# Shaping a nanobody against a DUF5615 protein

The target is a bacterial DUF5615 domain-containing protein, possibly just one domain of it. The binding site spans helices, strands and loops, including the end of the chain.

Target sequence: MSLQFLIDENLSNQYCIQLLRRSPQLVVHAIGQEGVPGYGAPDPEILRWCEDNDFVLVTEDRRSMPGHLEAHLAAGGHVPGILTLRPWASMGEVIEELLLLADVAVPDDLRDQLVFIPV

Starting nanobody: QWQLVESGGGLVQAGGSLRLSCTASGRISPLYAMGWYRQTAGNEREWVAYITRLGRTDYADSVKGRFTISRDNAKNTVYLQMNSLKPEDTAVYYCAAGLLGLFDPGSPSNVVSWGQGTPVTVSS

This is the structural model for those sequences.
């Protein structure tokens, strides 16, 4: 199963554009697009949506997201994965990492995990 | 489950060079960095260097400028080129794989798999 990415609302709209330019078959959406959580959706709702639709969340939220993940798992939920940007990350480095993961990662690499990228 | 196999250790005179190799026997998550740690008797394992799948590297201050880590993804192999060796580099060198943390990326607690170790002795 190929990874699908949901881009958090605080990230540049260029992430989706550049990812699709490099990999047109990639399933990637941004918060606020039709059919995905709307702008301002609370993190617990986003995690539930990612679980139900099999999306890996890409976010800058290094502070509160670990707690939200812990609560989601404790409630019996699961996630396909959460990728949290390192503070020093450039967009180019993040895009390269996402493309690598889309090419070679399997679901078990990320299931129920929060991982900082670029690694 | 996959294993890490080191080679290339041995005895070398101070100022000499040695090249360590580490090959994984199976698939490694693309999220894992690979790297090297070393241990002297009675001490904890000390981080030496790591390299990520995309080739990003870092080194402990004690080896910067003397050691170079590299990776051949097609062969699933990581190399540590050790130049200008000193007696204080004498240790058992362990290959390791794991996730890099945010604040302490070289911590041994981040390691999910260790090699068996390869001894390196640098004589004066």
């Amino acid at each position: 199963m190929s990874l699908q990415f949901l881009i958090d609302e605080n990230l540049s709209n260029q992430y989706c554009i550049q990812l699709l330019r490099r990999s047109p078959q990639l399933v990637v959406h941004a918060i606020g697009q039709e059919g995905v959580p709307g702008y301002g959706a609370p993190d617990p709702e986003i995690l539930r949506w990612c679980e139900d639709n099999d999306f890996v969340l890409v976010t800058e939220d290094r502070r509160s997201m670990p707690g939200h993940l812990e609560a989601h798992l404790a409630a019996g939920g699961h996630v396909p994965g959460i990728l949290t940007l390192r503070p020093w990350a450039s967009m180019g480095e993040v895009i390269e990492e996402l493309l690598l993961l889309a090419d070679v990662a399997v679901p078990d690499d990320l299931r129920d995990q929060l991982v900082f990228i670029p690694v | 489950q996959w294993q890490l196999v080191e080679s290339g250790g041995g005895l070398v005179q101070a100022g000499g060079s040695l090249r360590l190799s580490c090959t994984a026997s199976g698939r490694i998550s693309p999220l894992y960095a690979m790297g090297w740690y070393r241990q002297t008797a009675g001490n904890e394992r000390e981080w030496v260097a790591y390299i990520t799948r995309l080739g990003r590297t870092d080194y402990a201050d004690s080896v910067k400028g003397r050691f170079t880590i590299s990776r051949d993804n097609a062969k699933n192999t990581v190399y540590l080129q050790m130049n200008s060796l000193k007696p204080e580099d004498t240790a058992v060198y362990y290959c390791a794989a794991g996730l890099l943390g945010l604040f302490d990326p070289g911590s041994p607690s981040n390691v999910v798999s260790w090699g068996q170790g390869t001894p390196v002795t640098v004589s004066s």

All structures and binding effects described here are computed, and none is measured. Every edit is to the binder, in its loops CDR1, CDR2 and CDR3.

## 1. Positions 100 and 102

In CDR3, Leu100 makes a backbone hydrogen bond to target Arg86, and Leu102 rests against target Arg86, Trp88 and Phe116. Is changing leucine 100 to proline and leucine 102 to isoleucine affinity-enhancing, affinity-reducing or neutral?

It is predicted to enhance affinity, and this design becomes the running best. Pro100 keeps the bond and reaches target Val119, while Ile102 retains only Phe116. Proline may stiffen the loop helpfully, though neither edit is tested alone.

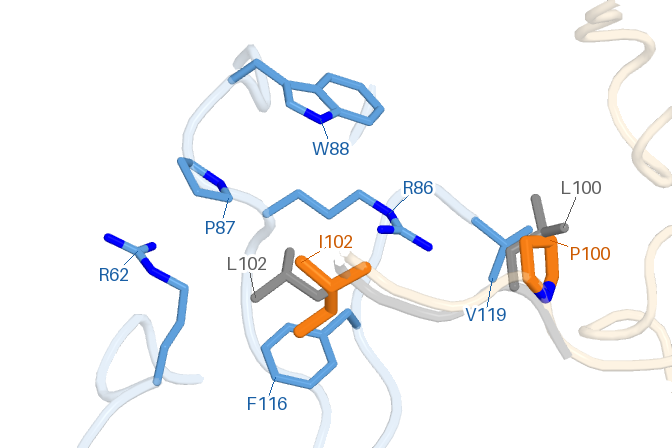
Leucine 100 to proline and leucine 102 to isoleucine near target Arg86, Phe116 and Val119, with old side chains gray, new ones orange and target residues blue. Each close-up shows one of several predicted models, with close polar atoms joined by dashes; some don't hold up in repeat predictions, and the text doesn't count them.

## 2. Positions 31, 54 and 99

Leu31 in CDR1 touches target Leu101, Leu110 and Val115. Leu54 in CDR2 lies against target Glu96, Glu97 and Leu100, and Leu99 grazes target Gln113 and Val115. What happens to binding with leucine 31 to phenylalanine, leucine 54 to serine and leucine 99 to glutamine?

Predicted binding improves, and all three edits carry forward. Phe31 adds target Leu83, Ala105 and Asp109, while Ser54 and Gln99 make only light contact. The larger ring plausibly fills this mostly hydrophobic patch better.

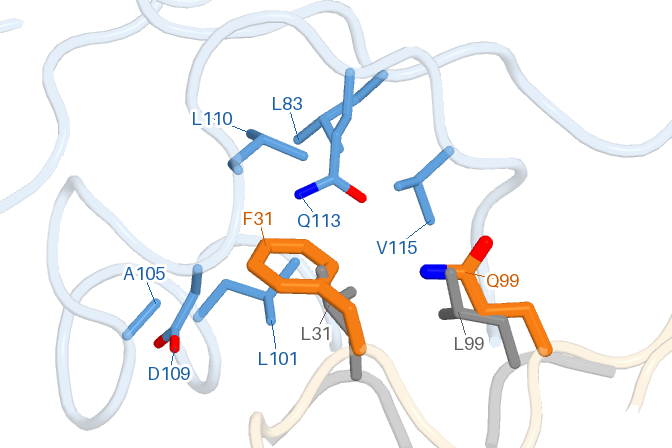
Leucine 31 to phenylalanine and leucine 99 to glutamine near target Leu83, Leu110 and Gln113.

## 3. Positions 53, 101 and 103

Arg53 leans on target Leu100 and Val104, Gly101 bonds through its backbone to target Arg86, and Phe103 has no lasting contact. Could arginine 53 to phenylalanine, glycine 101 to serine and phenylalanine 103 to glutamate cost the binder some grip?

No, the modelled grip tightens, and the edits are kept. All three positions keep their roles, although Pro100 leaves target Val119. Phenylalanine may suit its nonpolar neighbours better than a charged arginine does.

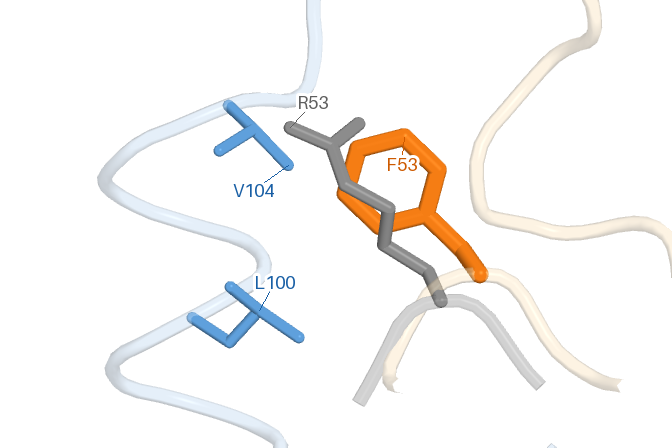
Arginine 53 to phenylalanine beside target Leu100 and Val104.

## 4. Positions 27 and 32

Arg27 forms a salt bridge with target Asp109 and a hydrogen bond to the backbone of target Val104. Tyr32 brushes target Gln113 and Val119. Is arginine 27 to tyrosine with tyrosine 32 to arginine an upgrade or a downgrade?

It is a large predicted downgrade, so the running best stands. The binder cannot be placed reliably, leaving its contacts unknown. Tyrosine cannot supply the salt bridge, which may contribute.

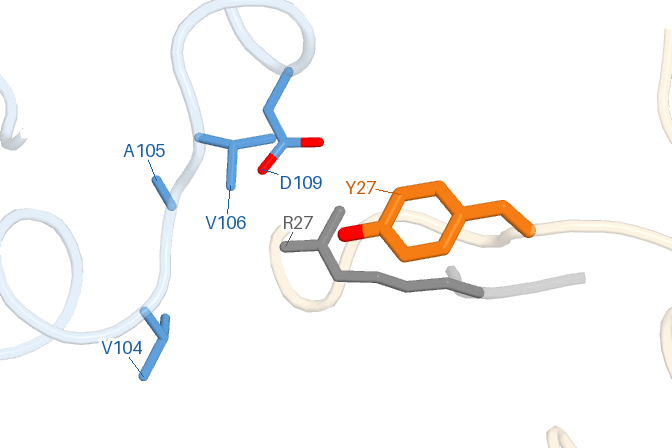
Arginine 27 to tyrosine, overlaid on the earlier design's pose, near target Val104 and Asp109.

## 5. Positions 98 and 104

Neither Gly98 nor Asp104 touches the target consistently. How would you classify the affinity effect of glycine 98 to glutamate with aspartate 104 to glycine?

The pair is computed to be affinity-enhancing, giving a new running best. Glu98 makes no stable contact, and Gly104 skims target Arg86. The backbone bond to Arg86 passes from binder Pro100 to Ile102, and target Val119 trades binder Thr52 for Pro100. Binder Arg56 also no longer sits near Arg86, so a rearrangement may ease repulsion between these positive charges.

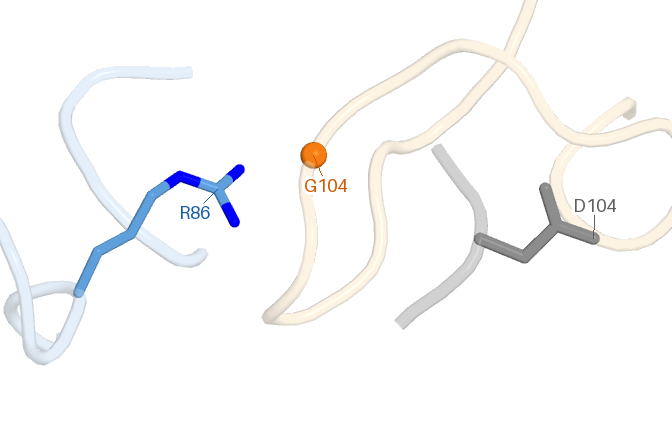
Aspartate 104 to glycine near target Arg86, with the old binder overlaid on the new pose.

## 6. Positions 29 and 103

Ser29 sits against target Asp109, and Glu103 now grazes target Arg86. What do serine 29 to histidine and glutamate 103 to leucine mean for binding?

Predicted binding falls sharply, and both are dropped. Each new residue only brushes its partner. Among other shifts, Phe31 loses target Ala105, and Gln99 loses the hydrogen bond it makes to target Gln113 in the running best. Histidine may crowd CDR1, while leucine removes a negative charge near Arg86.

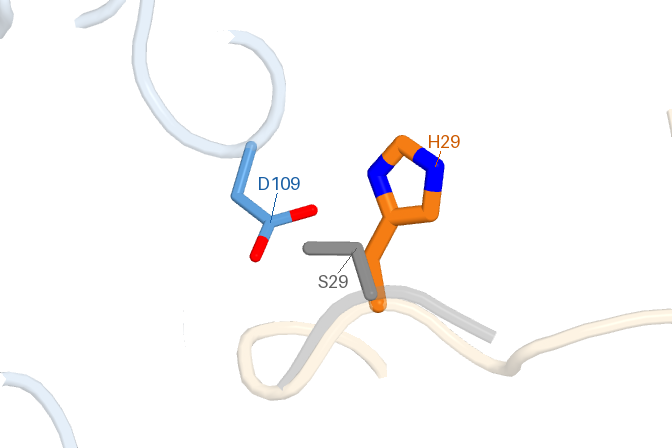
Serine 29 to histidine beside target Asp109.

## 7. Positions 29, 31 and 54

Ser29 meets target Asp109, Phe31 fills the hydrophobic patch, and Ser54 skims target Glu97 and Leu100. Could serine 29 to lysine, phenylalanine 31 to tyrosine and serine 54 to lysine loosen the grip?

Yes, the modelled grip loosens, and the running best stays. The lysines touch target Asp109 and Leu100, respectively. Tyr31 bonds to the Asp109 backbone but gives up target Leu83, Leu101 and Ala105, suggesting that its hydroxyl fits poorly among them.

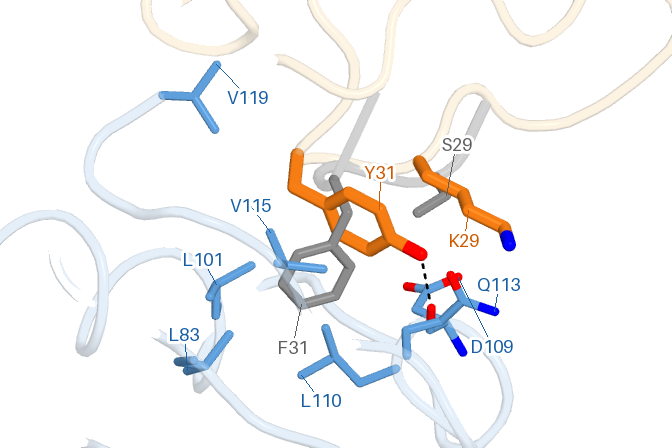
Phenylalanine 31 to tyrosine and serine 29 to lysine near target Leu83, Leu101 and Asp109.

## 8. Positions 32, 33 and 99

Tyr32 lightly touches target Gln113 and Val119, Ala33 has no regular partner, and Gln99 bonds to Gln113. Do tyrosine 32 to leucine, alanine 33 to proline and glutamine 99 to arginine upgrade or downgrade binding?

The prediction is a steep downgrade, and none is kept. No dependable pose emerges. Proline might distort the end of CDR1, or arginine might not fit where glutamine does.

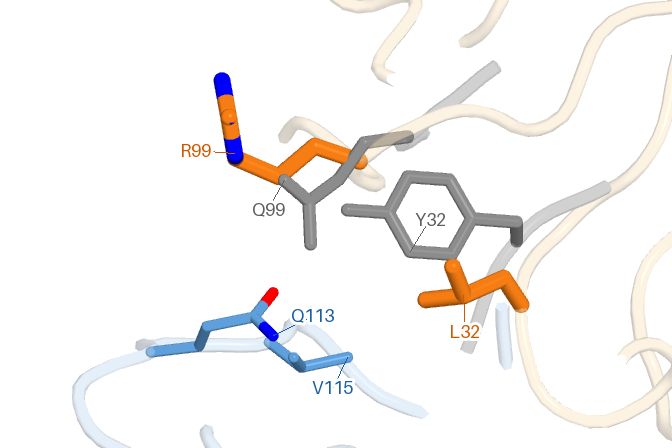
Glutamine 99 to arginine and tyrosine 32 to leucine near target Gln113 and Val115.

## 9. Positions 54 and 56

Ser54 grazes target Glu97 and Leu100, while Arg56 bonds to the backbone of target Val119. Do serine 54 to threonine and arginine 56 to leucine enhance, reduce or preserve affinity?

They greatly reduce predicted affinity and are discarded. Thr54 presses on target Leu100, and Leu56 makes no lasting contact. The lost bond, an exposed leucine or threonine's extra bulk could each matter.

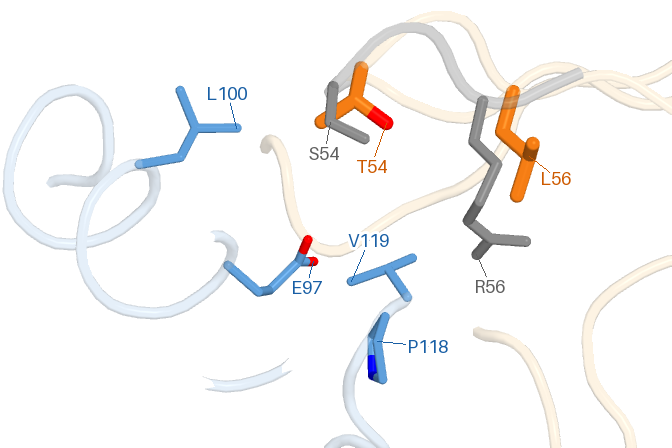
Serine 54 to threonine and arginine 56 to leucine near target Leu100 and Val119.

## 10. Positions 27, 31 and 32

Arg27 pairs with target Asp109, Phe31 occupies the hydrophobic patch, and Tyr32 brushes target Gln113. How does binding respond to arginine 27 to asparagine, phenylalanine 31 to arginine and tyrosine 32 to arginine?

Binding is predicted to be much weaker, and the running best holds. The pose is too uncertain to read, but removing a salt bridge while putting charge into a nonpolar patch is probably costly.

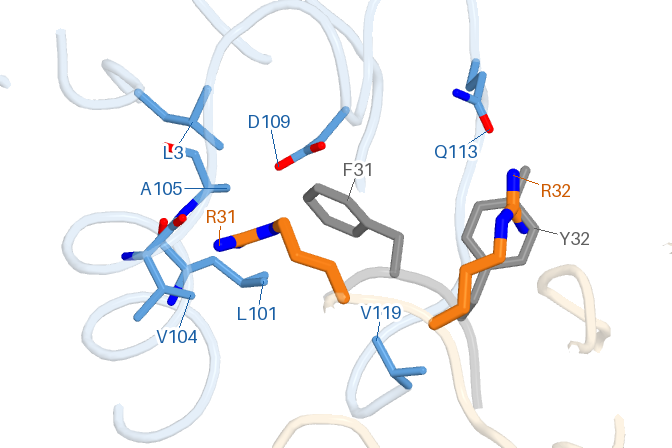
Phenylalanine 31 to arginine and tyrosine 32 to arginine, overlaid on the earlier design's pose, near target Leu101, Asp109 and Gln113.

## 11. Positions 53, 54 and 56

Phe53 covers target Leu100 and Val104, Ser54 skims target Glu97 and Leu100, and Arg56 bonds to target Val119. Could phenylalanine 53 to tyrosine, serine 54 to alanine and arginine 56 to asparagine cost some grip?

No, the expected grip is about as before, and the running best is retained. Tyr53 and Ala54 preserve the old contacts. Asn56 loses the bond, which therefore looks dispensable.

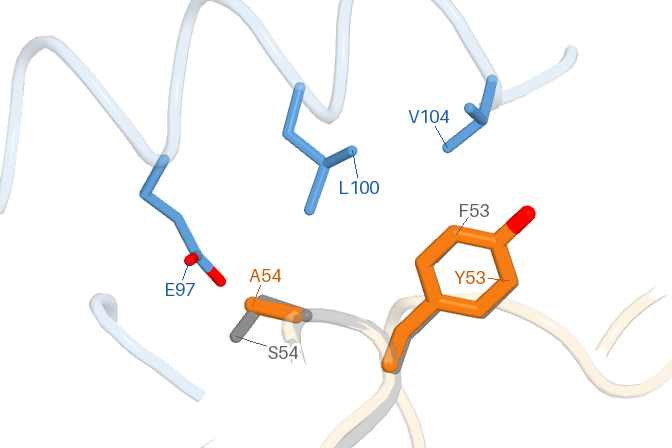
Phenylalanine 53 to tyrosine and serine 54 to alanine near target Glu97, Leu100 and Val104.

## 12. Positions 31 and 99

Phe31 spans the hydrophobic patch, and Gln99 bonds to target Gln113. Is phenylalanine 31 to isoleucine with glutamine 99 to asparagine a step up or down?

Neither: it is a predicted sideways move and is not adopted. Ile31 keeps only target Val115, and Asn99 just reaches Gln113. New contacts may compensate, as Ser29 hydrogen-bonds to target Asp109, Pro30 leans on that same residue, and Thr52 meets target Val119.

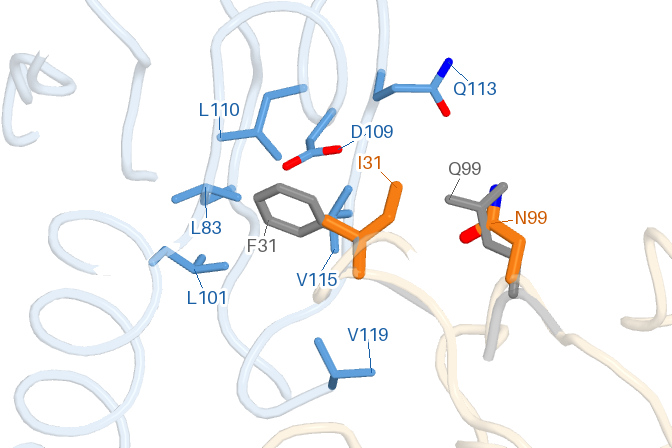
Phenylalanine 31 to isoleucine and glutamine 99 to asparagine near target Asp109, Gln113 and Val115.

## 13. Positions 34, 99 and 103

Met34 has no stable target contact, Gln99 bonds to target Gln113, and Glu103 grazes target Arg86. Which affinity category fits methionine 34 to isoleucine, glutamine 99 to asparagine and glutamate 103 to tyrosine?

The design is computed to be affinity-reducing and is set aside. Ile34 and Asn99 have no steady partners, and Tyr103 brushes Arg86. Since design 12 tolerates Asn99, the lost charge or altered packing inside the nanobody may contribute.

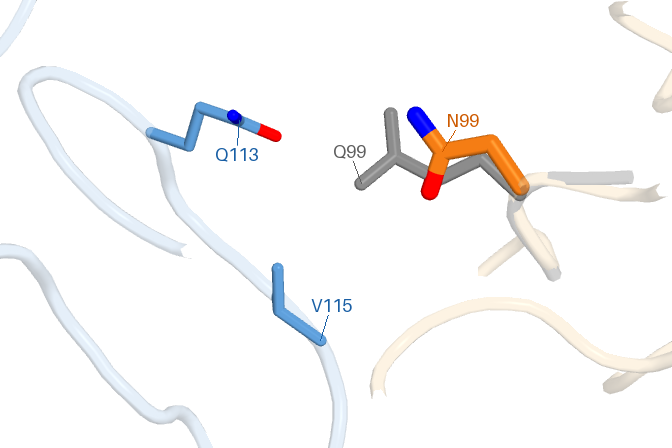
Glutamine 99 to asparagine near target Gln113 and Val115.

## 14. Positions 32 and 56

Tyr32 skims target Gln113 and Val119, and Arg56 bonds to the Val119 backbone. How would you sum up binding after tyrosine 32 to leucine and arginine 56 to asparagine?

Predicted binding is essentially unaltered, and the running best remains. Leu32 grazes Val119, while Asn56 again loses the bond. This tolerance suggests that design 8 suffers mainly from its proline or arginine.

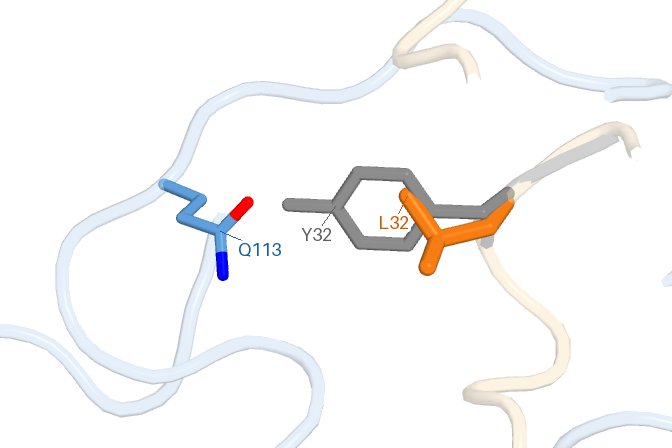
Tyrosine 32 to leucine beside target Gln113.

## 15. Positions 31, 99 and 104

Phe31 sits in the hydrophobic patch, Gln99 bonds to target Gln113, and Gly104 brushes target Arg86. Could phenylalanine 31 to leucine, glutamine 99 to arginine and glycine 104 to serine weaken the grip?

Yes, the modelled grip loosens greatly, and the edits are rejected. Leu31 loses target Leu83 and Ala105, Arg99 finds no lasting partner, and Ser104 still skims Arg86. Arg99, shared with design 8, is a plausible but unproven cause.

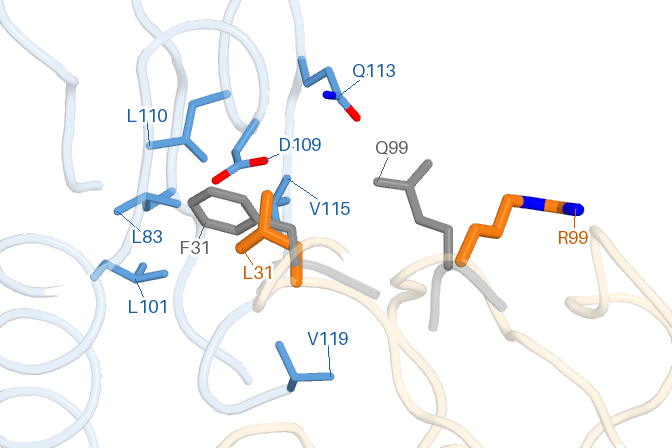
Phenylalanine 31 to leucine and glutamine 99 to arginine near target Leu83, Gln113 and Val115.

## What this target wants

The overall best is design 5, which includes the edits of designs 1, 2 and 3. It is predicted to bind far better than the start, with a confidently modelled interface.

Final sequence: QWQLVESGGGLVQAGGSLRLSCTASGRISPFYAMGWYRQTAGNEREWVAYITFSGRTDYADSVKGRFTISRDNAKNTVYLQMNSLKPEDTAVYYCAAEQPSIEGPGSPSNVVSWGQGTPVTVSS

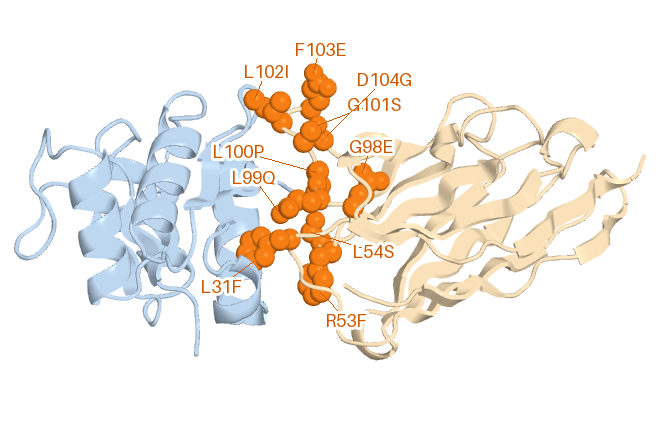
The final complex, with the target pale blue, the binder pale orange and side chains that differ from the start as orange spheres.

Because the edits come in groups, single-position preferences are inferences. In CDR1, the predictions favor Arg27 paired with target Asp109, a small Ser29, and Pro30 and Phe31 on the hydrophobic patch around target Leu101. Isoleucine at 31 is tolerated in one combination. In CDR2, they favor an aromatic ring at 53 over target Leu100 and Val104, serine or alanine at 54, and a polar residue at 56.

In CDR3, they favor Gln99 bonding to target Gln113, Pro100 against target Val119, and Ile102 against target Pro87 and Phe116. The backbones of binder Ser101 and Ile102 hold target Arg86, with binder Glu103 and Gly104 nearby.

The predictions disfavor designs that replace binder Arg27, enlarge 29 or 54, put tyrosine or arginine at 31, place arginine at 32 or 99, introduce proline at 33, or put leucine at 56 or a bulky uncharged residue at 103.